# Reading a Binder Interface, One Substitution at a Time

The surface covered here is a mostly loop-built patch rich in glycine, proline, alanine and histidine, with a tryptophan at one side and an arginine and an aspartate at the other. It offers flat nonpolar spots, exposed backbone and a few charges. It belongs to a YtkA-like domain-containing protein from Cystobacter; the sequence shown may be one domain of it.

Target sequence: MAMRLPARLANVLLSVLLACACSPGSEQGTSPDAGRDTASGLVRLEAGFEGTLQLRGNMLRIHVTDTAGTPVEATRVSVSLWMPGHGHGAPAPAVTREARGDYLATVDFTMPGTWTVTIQVDTEGRSDTLELSVEAP

The binder is a 92-residue minibinder that lays two helices across this patch.

Starting binder sequence: MSETAKEYIENFLSETEKFKVELREKFKNNPSTLKKIKEIIEEQRKWKDNWIEIVAERIPEEDIEEFKEIIEKEFEKHIKEVLEIYEEFKNQ

Computed backbone of the complex, before any changes:
């Protein structure tokens, strides 16, 4: 049932719950549910930023799994960065494979403001996208 | 020059072209935007400087000066094109 904690514990627990839920602010990507994905329906994409967003040096973690949560290998993972309404972006980061289905990118924003982070994942002739909307300070 | 530096130059050029496409749409759909041309150009200059700064940390040291020279030259060309677009819409 809903956590009915004392007001003080509720404040701390709310902060912890947000962190435990992979920091909703960092995962405020508009589509954490990868139930939409390849034409085959075999791939789920999840992504989020670790820690508090900064202008530079943000660690973006990307997970590629099947519907059962088992890691799936991508043949290509790319990240693009765009500021809607400003008409410019930032240099596309390199994406490093940490393990099967586990990828990292260091994201540097050129300016503060609202950014669209687009993650494209290719698997065996299929391509899927996930978009995050984030606020760079 | 390294392939990585060349890719970032291509990335920069692609973004400047996309910017000009979107700028034309802004001028067409919201002509009051023309009054902000100076702010637009200044923001573009800051964006270009930040692009160079970010990429300089990602490419070989020996490529940085050539990369910067190419970006600065292409940015000057880009700004000329932005001003041509501005004059095109201002005179309509």
């Amino acid at each position: 049932m809903a956590m009915r904690l004392p007001a003080r514990l509720a404040n701390v627990l709310l902060s912890v719950l947000l962190a435990c839920a992979c920091s909703p602010g960092s995962e405020q990507g508009t589509s954490p549910d990868a139930g939409r994905d390849t034409a085959s329906g075999l791939v789920r994409l999840e992504a989020g930023f670790e820690g508090t967003l900064q202008l530079r040096g943000n660690m973006l973690r990307i997970h590629v799994t099947d519907t059962a949560g088992t890691p799936v290998e991508a043949t290509r993972v790319s990240v693009s960065l765009w500021m809607p309404g400003h008409g410019h972006g930032a240099p596309a980061p390199a994406v490093t494979r940490e393990a099967r289905g586990d990828y990292l990118a260091t994201v540097d924003f050129t300016m503060p403001g609202t950014w669209t982070v687009t993650i494209q994942v290719d698997t065996e002739g299929r391509s899927d996208t996930l978009e995050l909307s984030v606020e760079a300070p | 020059m390294s392939e990585t530096a060349k890719e970032y130059i291509e990335n920069f050029l692609s973004e400047t072209e996309k910017f000009k496409v979107e700028l034309r749409e802004k001028f067409k759909n919201n002509p009051s935007t023309l009054k902000k041309i100076k702010e637009i150009i200044e923001e573009q200059r800051k964006w270009k400087d930040n692009w160079i700064e970010i990429v300089a940390e990602r490419i070989p040291e020996e490529d940085i000066e050539e990369f910067k020279e190419i970006i600065e030259k292409e940015f000057e060309k880009h700004i000329k094109e932005v001003l041509e677009i501005y004059e095109e819409f201002k005179n309509q």

Structures and outcomes alike are a structure prediction model's opinion of the interface, not laboratory measurements.

Helix 1 reaches target W82, G87 and A92; helix 2 covers target R56, H88 to P91, D108 and T110. The starting design is the first reference. A mutant replaces it only if predicted binding is stronger; otherwise its substitutions are dropped.

## N11M + K18F + E22V + R58F

In the reference, N11 H-bonds to the backbone of target A92, K18 and E22 pack on target W82, and R58 H-bonds to the backbone of target P91 and A92 and forms a salt bridge with target D108. What happens when all four become nonpolar?

Prediction: predicted binding is far weaker. The model no longer settles on a clear placement for the binder, so there are no new contacts to read. A likely factor is the lost polarity and charge, but the four changes can't be separated here.

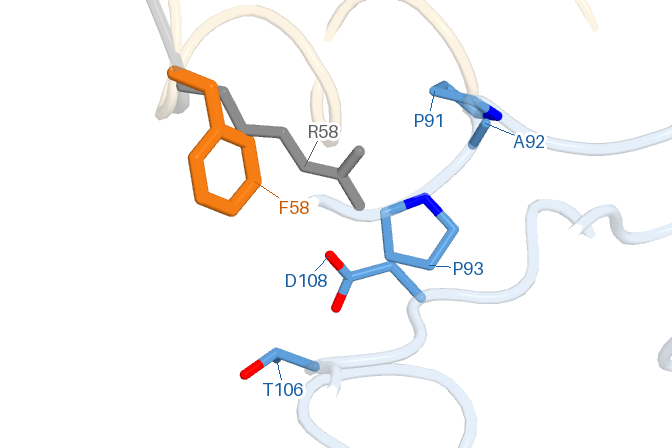
Close-up of R58F laid onto the earlier design's pose, with the old side chain gray, the new one orange, and target P91, A92, P93, T106 and D108 blue. Dashes in these pictures mark polar contacts in a single prediction; the text counts only contacts that most of the models share.

## F19N + K26H + E43L + I54E

F19 packs on target G87, K26 H-bonds to the backbone of target G85, and E43 H-bonds to target H86 and packs on target M111. I54 sits against target R56, P91, D108 and T110. Can the interface absorb this mixed set?

Prediction: far weaker predicted binding, again without a trustworthy pose. One plausible problem is I54E, which brings a negative charge near target D108, though no single substitution can be blamed.

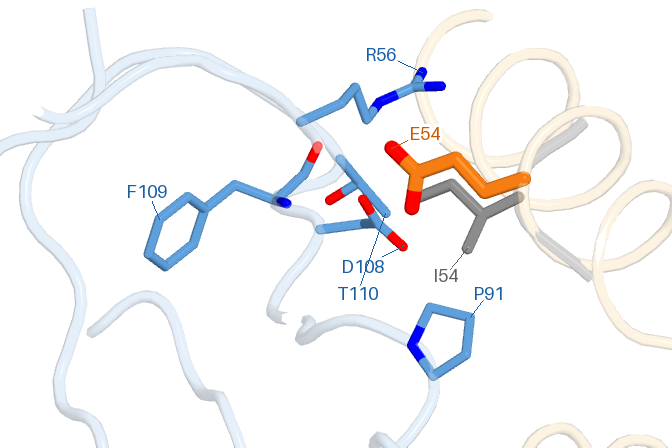
Close-up of I54E laid onto the earlier design's pose, with target R56, P91, D108, F109 and T110.

## W51Y

W51, on helix 2, packs on target A90 and P91. Does a smaller aromatic ring with a hydroxyl serve as well?

Prediction: predicted binding is weaker. Y51 still packs on target P91 but loses A90, and binder N11 loses its H-bond to the backbone of target A92. Perhaps the polar hydroxyl suits this nonpolar spot poorly.

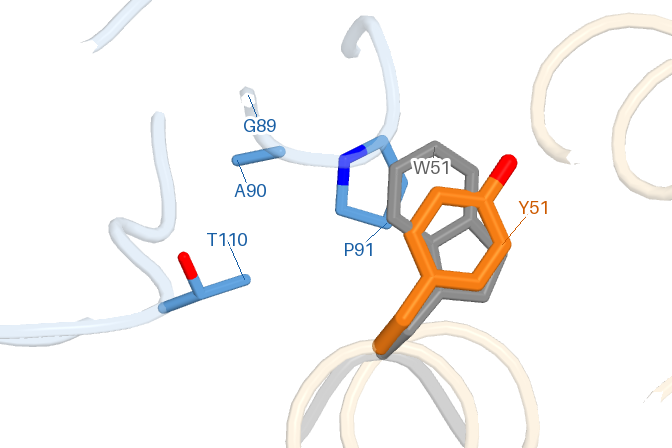
Close-up of W51Y, with target G89, A90, P91 and T110.

## F19H

F19, on helix 1, packs on target G87, a residue with no side chain to grip. Would histidine do more there?

Prediction: predicted binding is stronger, and F19H joins the reference. H19 keeps the packing and adds an H-bond to the backbone of target G87, while binder E15 gains one to the backbone of target A90. The likely reason is that histidine can H-bond and phenylalanine's side chain cannot.

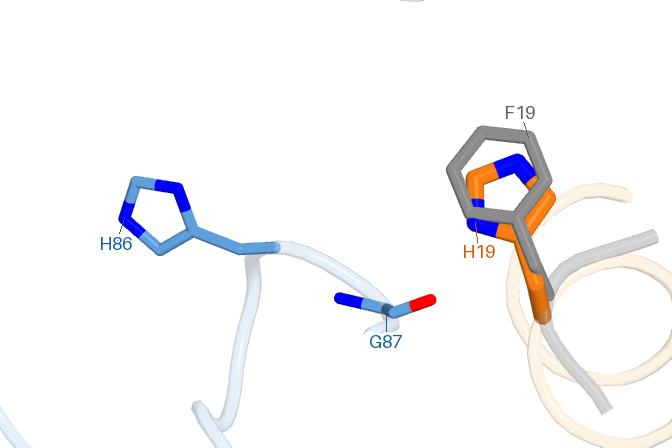
Close-up of F19H, with target H86 and G87.

## E15A

E15 packs on target W82 and G89 and H-bonds to the backbone of target G89 and A90. How much is lost if alanine removes all that polarity?

Prediction: about the same predicted binding, so the reference keeps E15. A15 has only marginal contact with target W82, while binder W51 now also packs on target G89. That gain may compensate, but the contacts don't prove it.

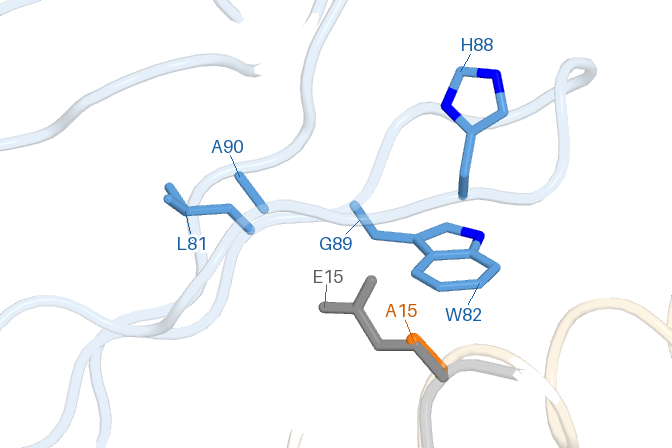
Close-up of E15A, with target L81, W82, H88, G89 and A90.

## E53G

E53, on helix 2, forms a salt bridge with target R56. Does the interface depend on it?

Prediction: predicted binding is essentially unchanged, and E53 stays. G53 makes no lasting contact with the target. The inference is that this salt bridge adds little in the model's view.

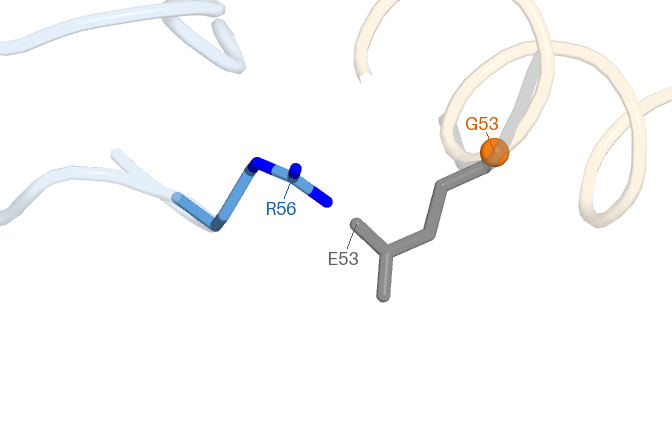
Close-up of E53G, with target R56.

## R58F

R58 appeared earlier in a group; now it changes alone. In the current reference it H-bonds to the backbone of target A92 and forms a salt bridge with target D108. Can an aromatic ring stand in?

Prediction: far weaker predicted binding, with no dependable pose, so R58 remains. This substitution is enough by itself for a large fall. Phenylalanine's side chain has neither charge nor H-bonding ability to offer target D108, which probably matters.

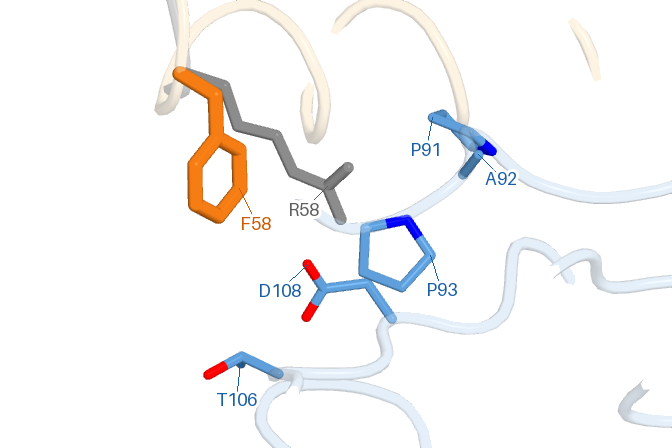
Close-up of R58F laid onto the earlier design's pose, with target P91, A92, P93, T106 and D108.

## E15D + K35G + W51F + R58Y

E15 packs on target W82 and G89 and H-bonds to the backbone of target G89 and A90; K35 has no steady target contact. W51 packs on target A90 and P91, and R58 holds target A92 and D108 as before. Is this combination an advance or a retreat?

Prediction: predicted binding is stronger, and all four substitutions enter the reference. D15 packs on target W82 alone, G35 still touches nothing steadily, and F51 retains target A90 and P91. Y58 H-bonds to and packs on target D108. Elsewhere, binder Q44 gains an H-bond to the backbone of target G87 and Y8 loses one to that of A92. Y58 may work where F58 failed because its hydroxyl can H-bond, but the overall gain belongs to the group.

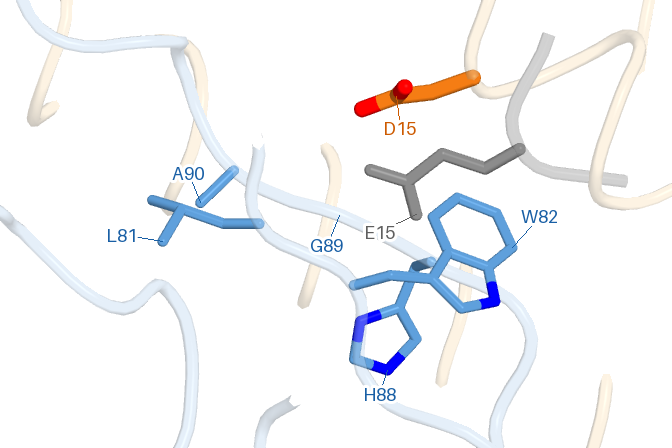
Close-up of E15D, with target L81, W82, H88, G89 and A90.

## K18R + E22A + N50F + Y58E

K18 packs on target W82; E22 packs on it and H-bonds to it. N50 packs on target T110 and H-bonds to its backbone, and Y58 packs on and H-bonds to target D108. Which contacts survive?

Prediction: far weaker predicted binding; the reference is kept. R18 still packs on target W82 and F50 on target T110, but A22 loses steady contact. E58 places a negative charge near negatively charged D108, a likely source of repulsion. Binder E57 gains a salt bridge with target R56, while E43 loses target H88 and Q44 loses the backbone of G87. The blame remains shared.

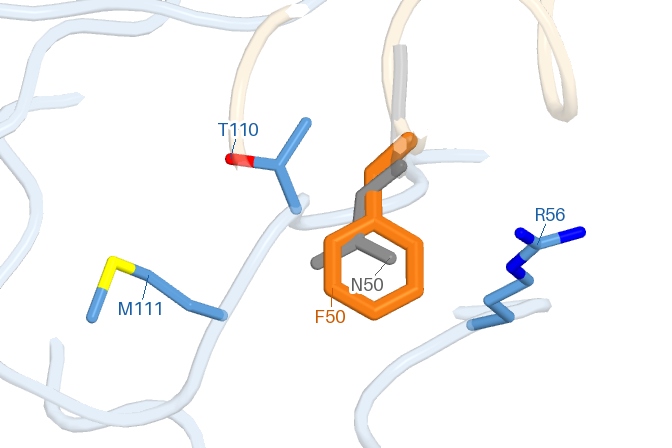
Close-up of N50F, with target R56, T110 and M111.

## N11Q

N11 H-bonds to the backbone of target A92. Does a longer side chain with the same amide group help?

Prediction: predicted binding barely moves, so N11 stays. Q11 H-bonds to the backbone of target A90 and A92 and packs on P91. Y8 regains its H-bond to the backbone of A92 and Y58 packs on P91, but E43 stops packing on target H88. Why the added contacts bring no gain is unclear.

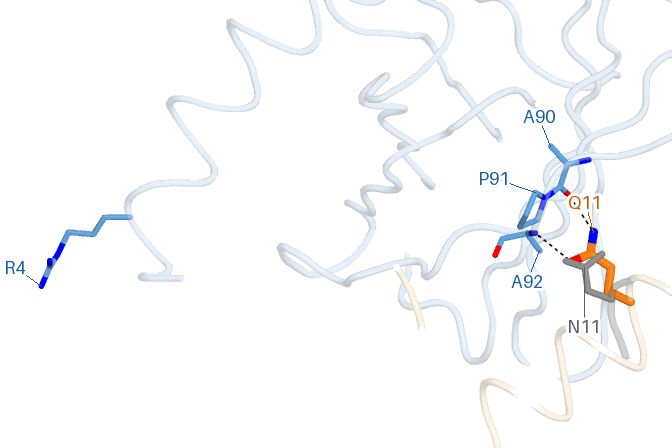
Close-up of N11Q, with target R4, A90, P91 and A92.

## W47S

W47 packs on target H88 and T110 and H-bonds to the backbone of G89. What does replacing this large ring with a tiny polar side chain cost?

Prediction: about the same predicted binding, and W47 is retained. S47 packs only on target H88, and binder H19 loses its H-bond to the backbone of G87. These losses would suggest a penalty; the contacts don't explain its absence.

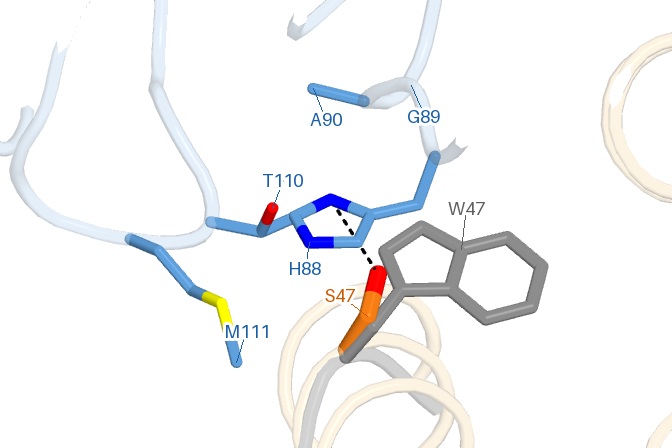
Close-up of W47S, with target H88, G89, A90, T110 and M111.

## K46E

K46 packs on target M111. Does reversing its charge matter?

Prediction: no real change in predicted binding; K46 stays. E46 also packs on target M111. Since methionine is uncharged, the sign of the charge may matter little here.

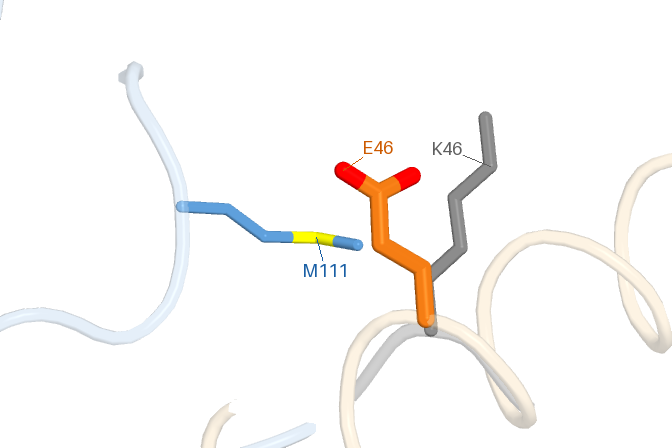
Close-up of K46E, with target M111.

## E7K + Q44N + K46E + E53D

E7 has no steady target contact. Q44 H-bonds to the backbone of target G87, K46 packs on M111, and E53 forms a salt bridge with R56. Do these modest changes add up?

Prediction: predicted binding is about equal to the reference, which stands. K7 remains without steady contact, N44 packs on target H88 instead, E46 only grazes M111, and D53 loses R56. The inference is that these edge contacts are dispensable as a set.

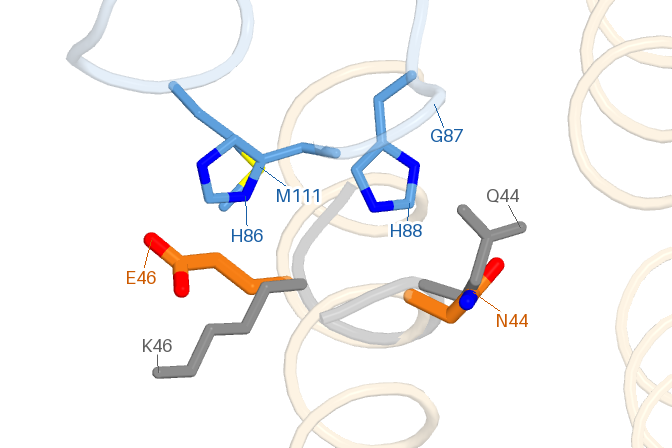
Close-up of Q44N and K46E, with target H86, G87, H88 and M111.

## E7V + Q44S + F51M + I54D

E7 is free of steady contact, and Q44 H-bonds to the backbone of target G87. F51 packs on target A90 and P91, and I54 on R56, P91, D108 and T110. Can the center of helix 2 take these replacements?

Prediction: far weaker predicted binding, with the binder's placement unresolved; none is kept. I54D would put a negative charge near target D108, a plausible liability, but the group hides each share.

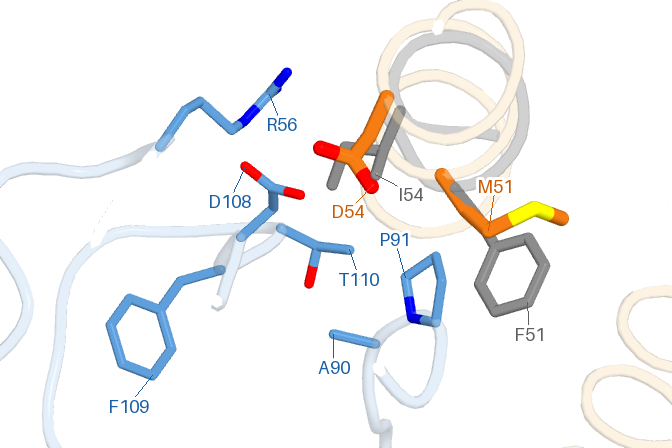
Close-up of I54D and F51M laid onto the earlier design's pose, with target R56, A90, P91, D108, F109 and T110.

## F51H + E53A + I54L + Y58I

F51 packs on target A90 and P91, E53 pairs with R56, I54 packs on R56, P91, D108 and T110, and Y58 packs on and H-bonds to D108. Is a gentler change at I54 enough to keep this mutant competitive?

Prediction: predicted binding is far weaker, and the reference holds. H51 loses target A90, A53 loses R56, L54 loses T110, and I58 has no steady contact. Y8 gains an H-bond to the backbone of A92, but K26 loses the backbone of G85 and E43 loses H88. Isoleucine's inability to H-bond to D108 may contribute; the individual effects are unknown.

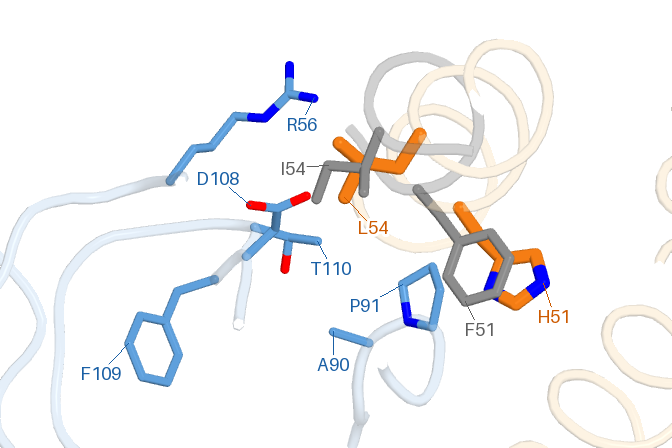
Close-up of I54L and F51H, with target R56, A90, P91, D108, F109 and T110.

## W47F

W47 packs on target H88 and T110 and H-bonds to the backbone of G89. Does a plain aromatic ring suffice?

Prediction: about the same predicted binding; W47 stays. F47 packs on target H88 and G89, without the H-bond or T110. As with serine here, the model seems tolerant of these losses.

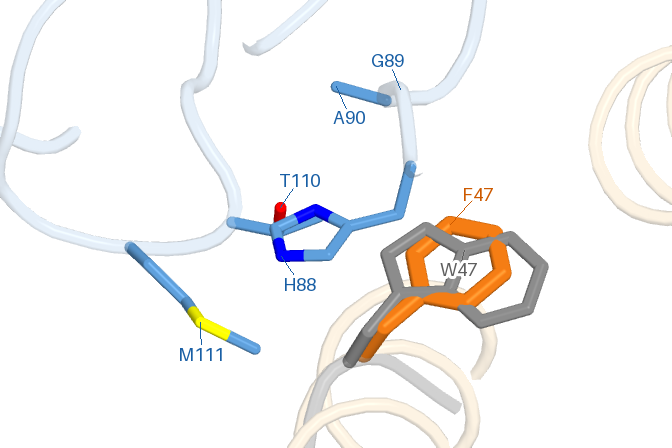
Close-up of W47F, with target H88, G89, A90, T110 and M111.

## E53D

E53 forms a salt bridge with target R56. Aspartate keeps the charge on a shorter side chain. Is that enough?

Prediction: predicted binding holds level, and E53 remains. D53 makes no steady contact with the target, perhaps because it is shorter. As with glycine, losing the salt bridge costs little.

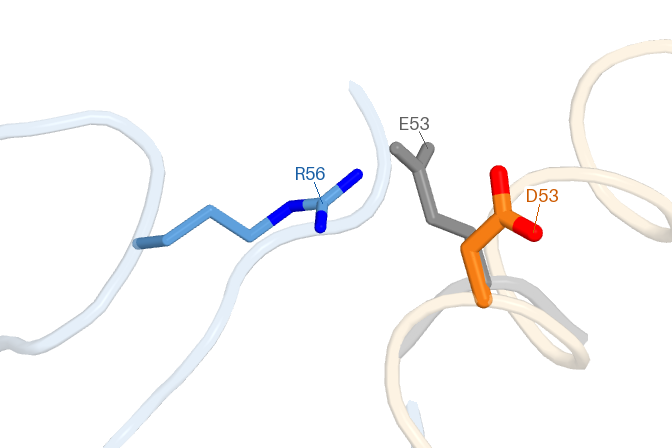
Close-up of E53D, with target R56.

## E7A + K18R + Q44E + N50A

E7 lacks steady contact, K18 packs on target W82, Q44 H-bonds to the backbone of G87, and N50 packs on T110 and H-bonds to its backbone. What remains after all four change?

Prediction: little difference in predicted binding, so the reference stands. A7 still has no steady contact, R18 packs on target W82, E44 H-bonds to H88, and A50 packs on T110. H19 loses its H-bond to the backbone of G87, and E43 loses its to H88. The retained packing may help, though offsetting effects are possible.

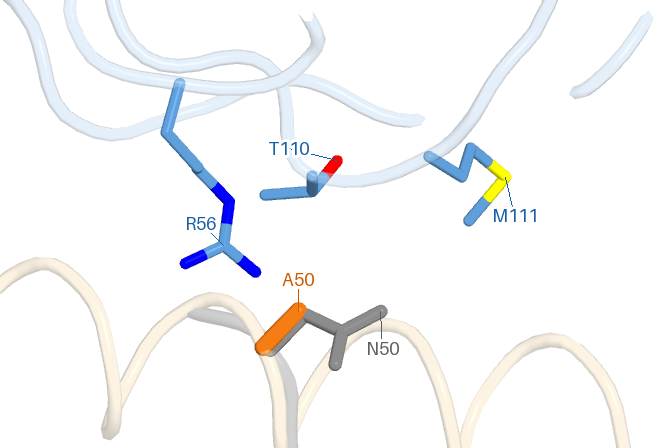
Close-up of N50A, with target R56, T110 and M111.

## E7Y + Q44Y + K46W + V55F

E7 is without steady contact, Q44 H-bonds to the backbone of target G87, K46 packs on M111, and V55 packs on P91. Do larger aromatic side chains grip better?

Prediction: far weaker predicted binding, with no reliable pose, and all four are dropped. The added bulk may crowd the interface, but which position suffers is unknown.

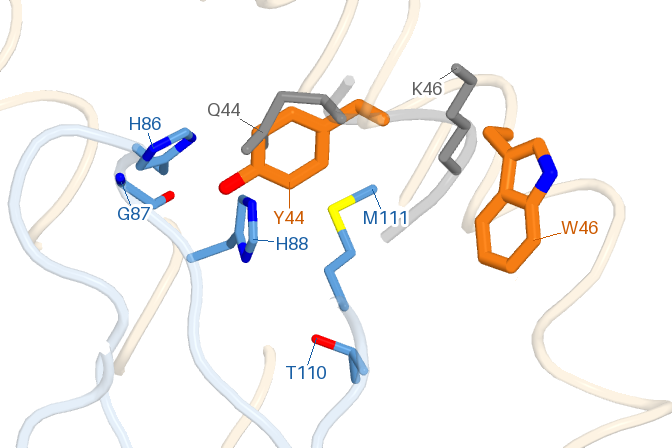
Close-up of Q44Y and K46W laid onto the earlier design's pose, with target H86, G87, H88, T110 and M111.

## The final design

The best design is the last reference: the starting binder with E15D, F19H, K35G, W51F and R58Y. Its predicted binding is far stronger than the start's, and its modelled interface is confident.

Final binder sequence: MSETAKEYIENFLSDTEKHKVELREKFKNNPSTLGKIKEIIEEQRKWKDNFIEIVAEYIPEEDIEEFKEIIEKEFEKHIKEVLEIYEEFKNQ

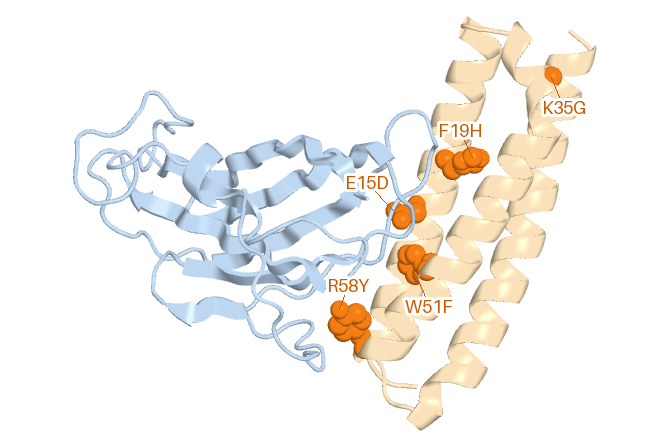
The whole final complex, with the target pale blue, the binder pale orange, and the side chains that differ from the start shown as orange spheres.

## What this target wants from a binder

The predictions favor a side chain at binder position 58 that can H-bond to target D108. Arginine and tyrosine serve in successive references, while phenylalanine alone is far weaker. Glutamate and isoleucine also appear only in far weaker mutants, though with other changes.

At position 51, they favor an aromatic side chain covering target A90 and P91: tryptophan or phenylalanine, but not tyrosine. At position 19, histidine beats phenylalanine by reaching the backbone of target G87. Position 54 looks best left as isoleucine; aspartate, glutamate and leucine all occur in far weaker groups, so their separate effects are uncertain.

Other positions are more forgiving. Alanine at 15, glutamine at 11, glutamate at 46, serine or phenylalanine at 47, and glycine or aspartate at 53 each leave predicted binding about unchanged. Lysine and arginine both pack on target W82 from position 18.

What to avoid, then, is losing the polar partner for D108 and, more tentatively, adding negative charge near it or bulky aromatics along helix 2. A lost contact is not always a lost advantage: judge each by what the prediction does when that residue changes alone.